Nanobody design against a Vibrio DUF1488 domain-containing protein

Target sequence: MNQSVLFSDMKTWDEQRQSIYFTAQQGGALIDCWINKAGLEALSQKPVLDGPQAIQRFEECRFDIEDLAQEQIEDEAYNEAGEIEVIISLA

Starting nanobody, numbered sequentially along the chain: QVQLVESGGGLVQAGGSLRLSCAASGITFSLYSLAWYRQDPGKQRALVARIGLFGRTEYDDSVKGRFTISRDNAKNTVHLQMNSLKPEDTAVYYCNAKTSPGDIEYWGQGTQVTVSS

A model of the two together, with the target as the first chain:
């Protein structure tokens, strides 16, 4: 039943967490998603020096980020807080 | 030596269908984000459709509902099913594979699609 995953256009840089927050929705349920600085650098192959660059890297890689997040949601790979932390497998 | 080889292009009447195929050698498509681009004379290549490692798809608005991208990792191929073709779809179509993560990118040589009225 809850098989389609939709992503909102919003994204917010969190300076303390060094991560971008974004949201997905599956079956009416909101899902909090994060991608950290290291993940953004790995996907884009470019440095992330500040919040504006983090947003730019996210936009450049949005399709890949959402593809990964959707797979983790479908795999039910939530952390203890019930969030998706997008993980870039490099090995 | 990496090669992407497109096939399935040709001349078709408006309203018809074509199925483009792209086969790869030298790389394993399962590790790549895959796409079809088109190029009109004198213009930059434009995205038509793409498909992620895990199956997420995205389409240009002009082809939504008419074109379907699919991948077959076991056969190392990607396809574009083109239905309800219009003269405006006439272009050279290119297969594209891009690493994710990373910025390594490969292109095919292109296949001509011509849609007559």
């Amino acid at each position: 039943m809850n098989q389609s995953v939709l992503f909102s256009d919003m994204k917010t840089w969190d300076e303390q967490r060094q991560s971008i927050y974004f949201t997905a929705q599956q079956g009416g349920a909101l899902i909090d998603c994060w991608i950290n600085k290291a993940g953004l650098e790995a996907l884009s192959q470019k440095p992330v020096l500040d919040g504006p660059q983090a947003i730019q890297r996210f936009e450049e890689c949005r399709f890949d980020i959402e593809d990964l997040a959707q797979e983790q949601i479908e795999d039910e790979a939530y952390n203890e807080a019930g969030e998706i932390e997008v993980i870039i497998s490099l090995a | 030596q990496v090669q992407l080889v497109e096939s399935g292009g040709g001349l078709v009447q408006a309203g018809g269908s074509l199925r483009l195929s792209c086969a790869a050698s030298g790389i394993t498509f399962s590790l790549y984000s895959l796409a079809w681009y088109r190029q009109d004379p004198g213009k930059q290549r434009a995205l038509v459709a793409r498909i992620g490692l895990f199956g997420r798809t995205e389409y240009d608005d002009s082809v939504k509902g008419r074109f379907t991208i699919s991948r077959d990792n076991a056969k190392n191929t990607v396809h574009l099913q083109m239905n309800s073709l219009k003269p405006e779809d006439t272009a050279v179509y290119y297969c594209n594979a891009k690493t994710s993560p990373g910025d390594i990118e490969y292109w095919g040589q292109g296949t001509q699609v011509t849609v007559s009225s």

Every structure and binding outcome here comes from computation, not experiment.

The first variant combines Arg50Lys, Gly55Ala and Ser100Lys. In the binder's CDR2, Arg50 rests on target Phe63 and Gly55 grazes Asp67, while Ser100 in CDR3 hydrogen-bonds to target Asp64. Introducing the three substitutions sharply lowers predicted affinity. No reliable pose emerges. Losing the serine hydroxyl may matter, but the effects cannot be separated.

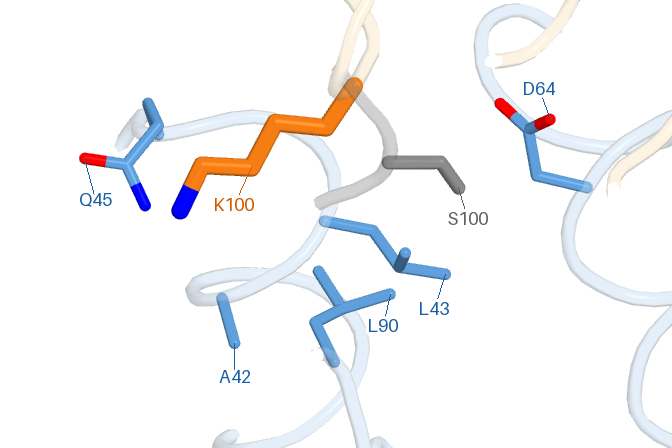
Ser100Lys near target Leu43 and Asp64, with the old side chain gray, the new one orange and target residues blue. Throughout, dashed lines are the polar contacts of just the one model drawn; a bond that most other predictions lack is treated as absent in the text.

Gly52Met changes a CDR2 glycine in faint contact with target Phe63 and Asp67. For this variant, the interface is predicted to bind far worse. The model cannot place it confidently, perhaps because there is no room for a long side chain.

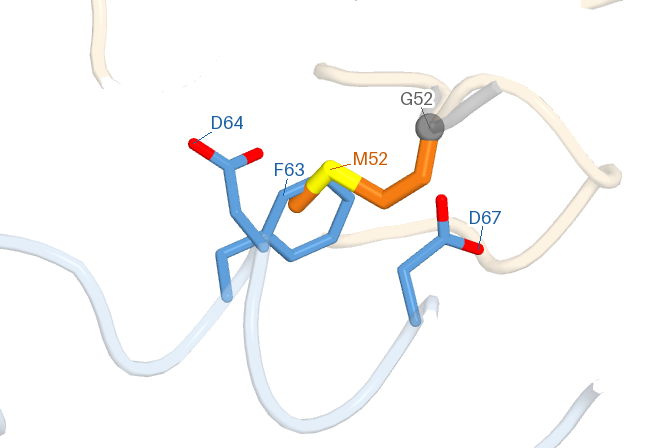
Gly52Met laid onto the earlier pose, near target Phe63, Asp64 and Asp67.

Arg50Ile and Pro101Ser replace the arginine on target Phe63 and a CDR3 proline lying against target Ala42, Leu43 and Leu90. When both enter the starting design, predicted binding improves, and this becomes the current lead. The pose shifts, with Ile50 only brushing Phe63 and Ser101 meeting target Ser44 and Glu60. Binder Leu53 moves its backbone hydrogen bond from Asp67 to Asp64, and binder Phe54 leaves Asp67 and gains Leu43. The reseating may explain the gain, though neither substitution can be credited alone.

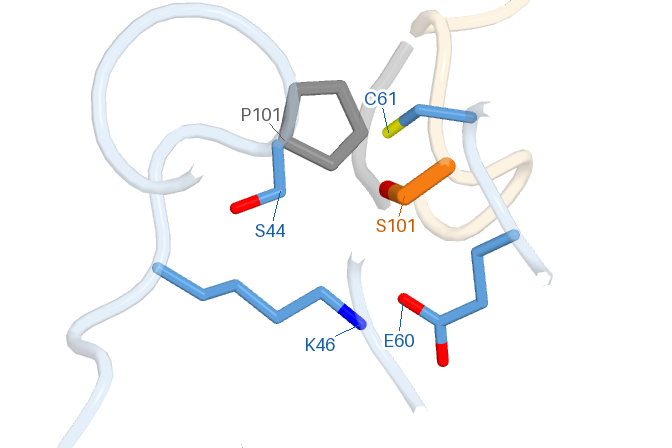
Pro101Ser, with the old binder laid onto the new pose, near target Ser44 and Glu60.

Next come Arg56Tyr and Ser101Asp. Arg56 in CDR2 forms a salt bridge with target Glu66 and both packs against and hydrogen-bonds to Phe63 and Asp67, while Ser101 lies against target Ser44 and Glu60. With this pair, predicted binding gets much worse. There is no dependable pose. Tyrosine cannot keep the salt bridge and aspartate would bring negative charge beside Glu60, so either could be responsible.

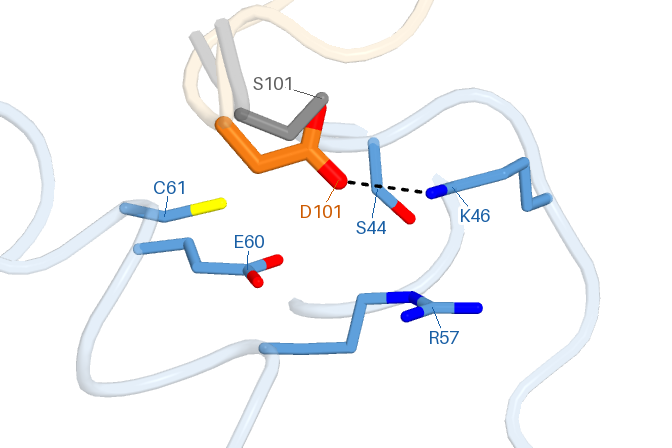
Ser101Asp near target Ser44, Lys46 and Glu60.

Glu58His alters a CDR2 residue that leans on target Phe63. Versus the current lead, this variant is probably a much weaker binder. Its placement is uncertain, and the one known contact does not explain so large a loss.

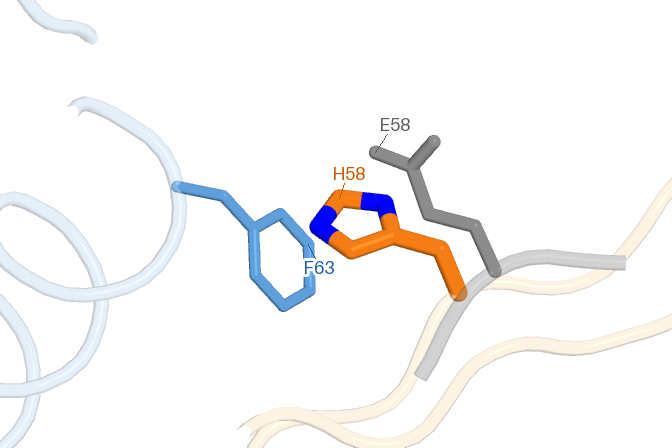
Glu58His beside target Phe63.

Leu31Ile, Arg56Gln and Ser100Phe arrive together. Leu31 in CDR1 has no consistent target contact, Arg56 pairs with target Glu66, and Ser100 nestles against target Leu43 and Cys61 while bonding to Asp64. The prediction flags a large possible affinity loss. No convincing complex forms, plausibly because the arginine's charge is gone or a ring crowds the serine's site.

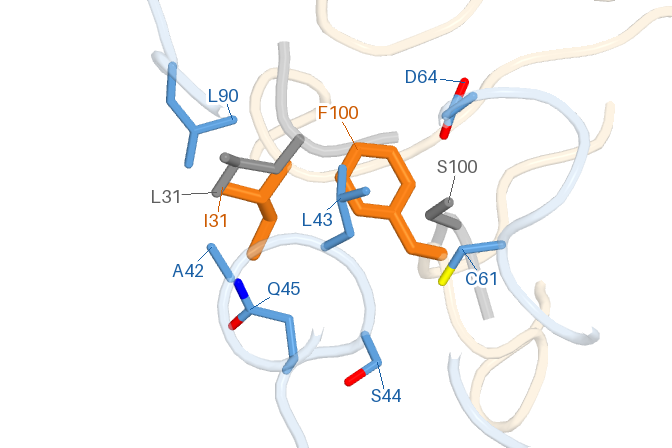
Ser100Phe and Leu31Ile near target Leu43, Cys61, Asp64 and Leu90.

Ser33Gln lengthens a CDR1 residue that only just reaches target Asp64. Introducing it raises predicted affinity, and the variant becomes the current lead. Gln33 hydrogen-bonds to Asp64, probably because its longer arm brings an amide donor within range of the carboxylate. A close approach between like charges, binder Asp103 and target Glu60, also disappears.

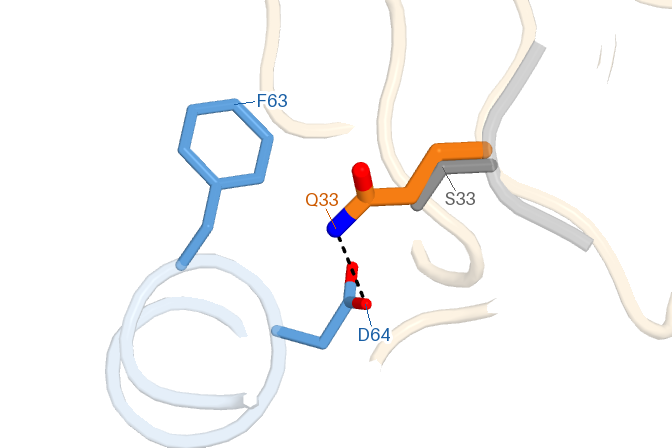
Ser33Gln near target Phe63 and Asp64.

Gln33His replaces that newly bonded glutamine. For this variant, the modelled interface binds worse, so Gln33 stays. Histidine still bonds to target Asp64 and adds packing on it and Phe63, so the contacts do not explain the decline. A rigid ring may simply fit less comfortably than a flexible amide.

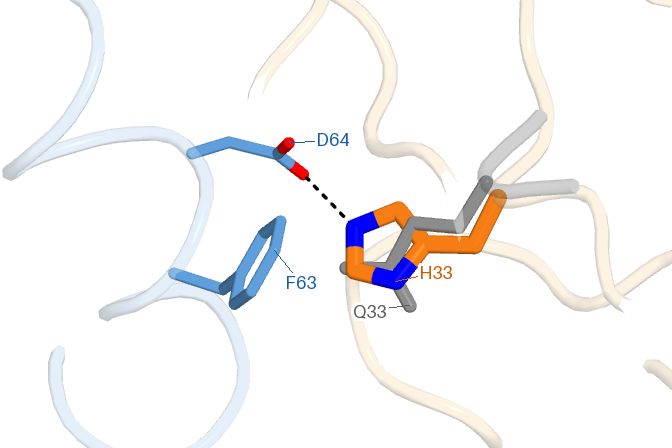
Gln33His near target Phe63 and Asp64.

Leu53Arg changes a CDR2 residue that sits against target Asp64 and bonds to it through the backbone. When it enters the current lead, predicted binding declines steeply. Arg53 keeps both interactions without forming a salt bridge. Binder Phe54 loses target Leu90 and returns to Asp67, and binder Arg56 loses its bond to the Phe63 backbone. A long, charged side chain here seems to unsettle its neighbours.

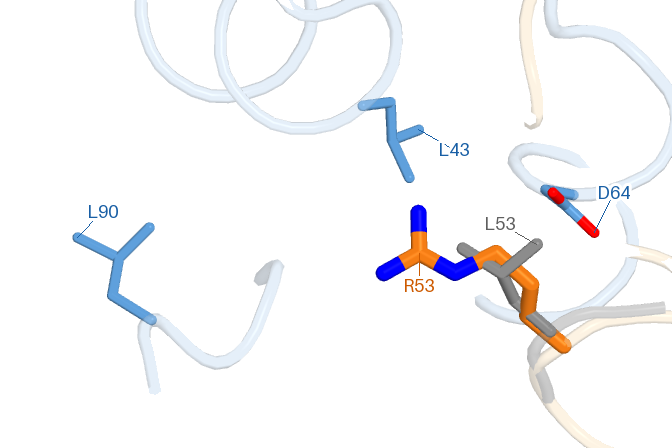
Leu53Arg near target Leu43, Asp64 and Leu90.

Ser100Lys is now paired with Asp103Glu, both in CDR3. Ser100 contacts target Leu43, Cys61 and Asp64, and Asp103 forms a salt bridge with target Lys46. Here, predicted binding gets far worse. The pose is unresolved. Glutamate preserves the charge, which makes the bulky lysine the likelier cause, although neither is tested alone.

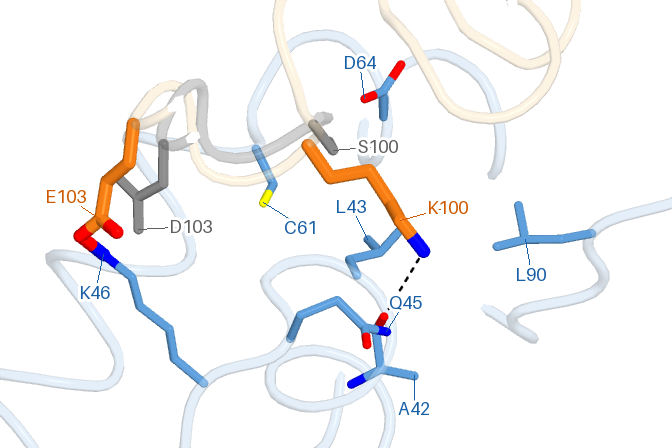
Ser100Lys and Asp103Glu near target Leu43, Lys46 and Asp64.

Leu53Lys and Ser100Ile replace two binder residues that hydrogen-bond to target Asp64. Versus the current lead, this variant is expected to bind far more weakly. The pose moves: the Lys53 backbone bonds to Asp67 instead, and Ile100 touches Leu43 and Asp64 with no hydrogen bond. Binder Phe54 gives up Leu43, Asp64 and Leu90 for Asp67. This partly reverses the earlier reseating, suggesting that the bonds to Asp64 help hold the favored pose.

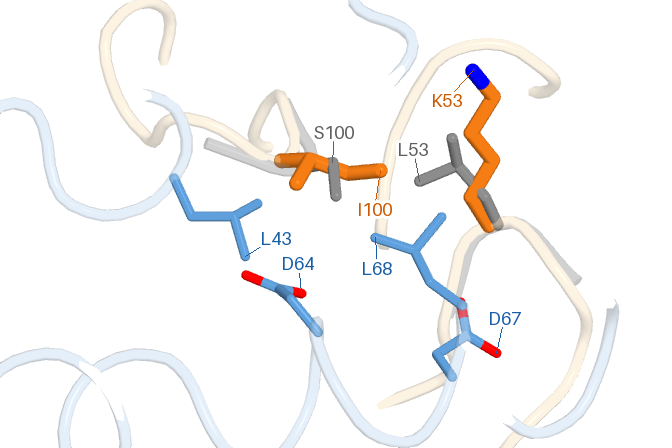
Ser100Ile and Leu53Lys, with the old binder laid onto the new pose, near target Leu43, Asp64 and Asp67.

Phe54Met and Asp103Ser change the CDR2 ring set among target Leu43, Asp64, Leu68 and Leu90, and the acid paired with target Lys46. The model flags a possible severe drop in affinity. It finds no trustworthy pose. Methionine may fill the leucine patch less well, and serine cannot supply the salt bridge.

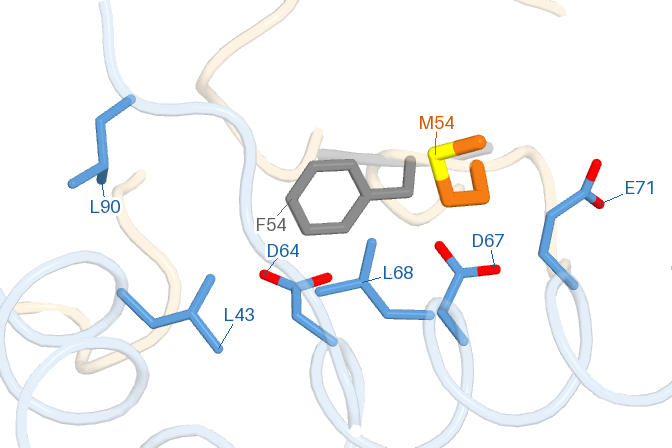
Phe54Met near target Leu43, Asp64, Leu68 and Leu90.

Another variant carries Leu31Arg, Leu34Met and Leu53Ile. In the current lead, Leu31 rests on target Leu90, Leu34 in CDR1 makes no lasting target contact, and Leu53 packs and bonds at target Asp64. Introducing the three increases predicted affinity, making this the current lead. Arg31 lightly touches target Gln45 and Leu90, Met34 remains out of contact, and Ile53 keeps the leucine's interactions. Binder Asp103 again sits near target Glu60. These contacts offer no clear explanation, and the credit cannot be divided.

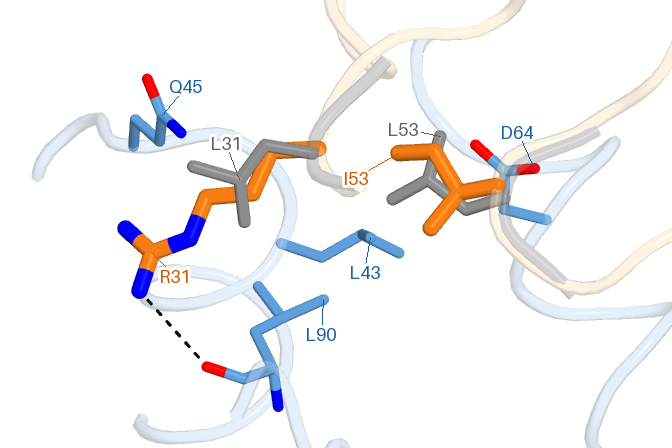
Leu53Ile and Leu31Arg near target Leu43, Gln45, Asp64 and Leu90.

Gly52Ser, Phe54Trp and Ser100Lys each enlarge a binder residue. Gly52 skims target Phe63 and Asp64, Phe54 occupies the target's leucine patch, and Ser100 bonds to Asp64. For this variant, the computed interface binds much worse. No pose is well supported. Crowding is plausible, but Ser100Lys appears in other large losses, so little can be concluded about the other two.

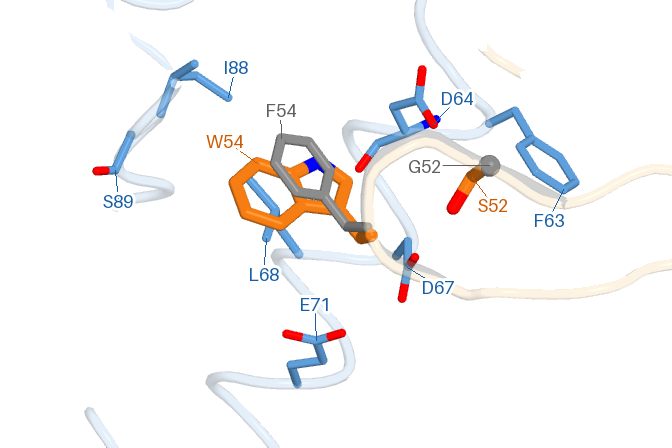
Phe54Trp and Gly52Ser laid onto the earlier pose, near target Phe63, Asp64 and Leu68.

Gly52Met returns on its own, with the glycine now just touching target Phe63 and Asp64. When it enters the current lead, predicted binding falls sharply. Again there is no credible pose, which suggests that space here is tight in both the original and the shifted arrangement.

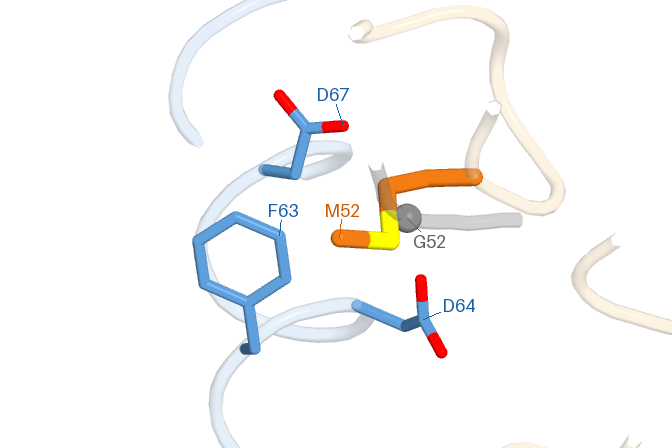
Gly52Met near target Phe63, Asp64 and Asp67.

Arg56Pro removes the binder arginine that engages target Phe63, Glu66 and Asp67. As for this substitution, predicted binding gets far worse. The complex cannot be modelled with confidence. Proline lacks both the positive charge and a backbone hydrogen-bond donor, and it may also distort CDR2.

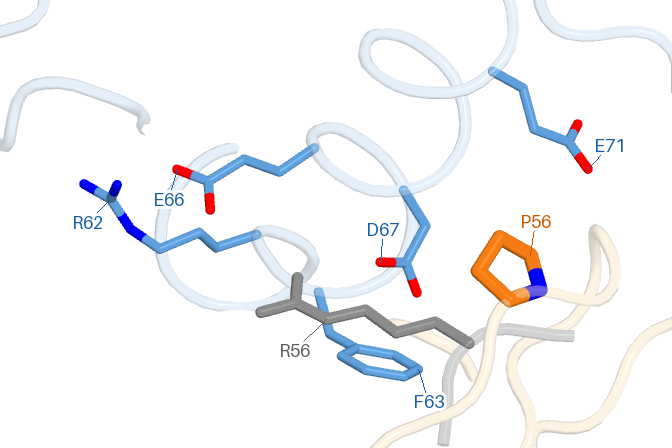
Arg56Pro near target Phe63, Glu66 and Asp67.

The best design overall carries Leu31Arg, Ser33Gln, Leu34Met, Arg50Ile, Leu53Ile and Pro101Ser. It is predicted to bind far better than the start, with a confidently modelled interface.

Final sequence: QVQLVESGGGLVQAGGSLRLSCAASGITFSRYQMAWYRQDPGKQRALVAIIGIFGRTEYDDSVKGRFTISRDNAKNTVHLQMNSLKPEDTAVYYCNAKTSSGDIEYWGQGTQVTVSS

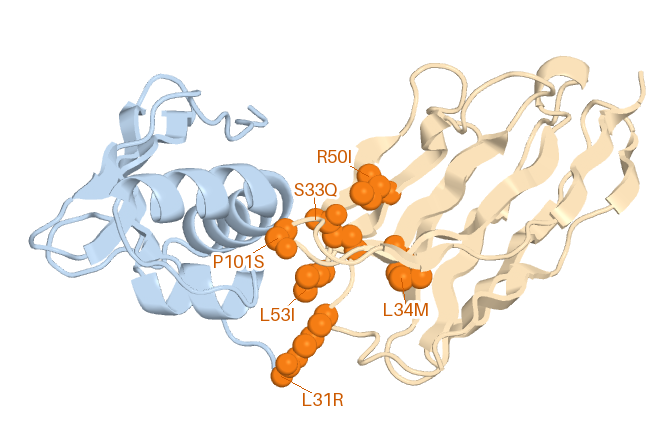
The final complex, with the target pale blue, the binder pale orange and side chains that differ from the start as orange spheres.

The predictions favor a binder centred on the target's helical stretch from Glu60 to Leu68. Target Asp64 takes hydrogen bonds from glutamine at binder position 33, serine at 100 and the backbone at 53, where leucine or isoleucine suits. Phenylalanine at binder position 54 covers target Leu43, Leu68 and Leu90. Arginine at 56 pairs with target Glu66 and engages Phe63 and Asp67, flanked by the Gly55 backbone on Asp67 and Glu58 on Phe63. At the edge, binder Ser101 lies against target Ser44 and Glu60, and binder Asp103 pairs with target Lys46.

The predictions argue against methionine at binder position 52, histidine at 33 or 58, positive charge at 53 and any tested replacement of Arg56. Larger residues at 100 and changes at 54, 55 or 103 also fare poorly, though only in combinations. Although this face of the target is acidic, added lysine or arginine is no dependable gain, and the models favor well-placed hydrogen bonds and side chains sized to their sites.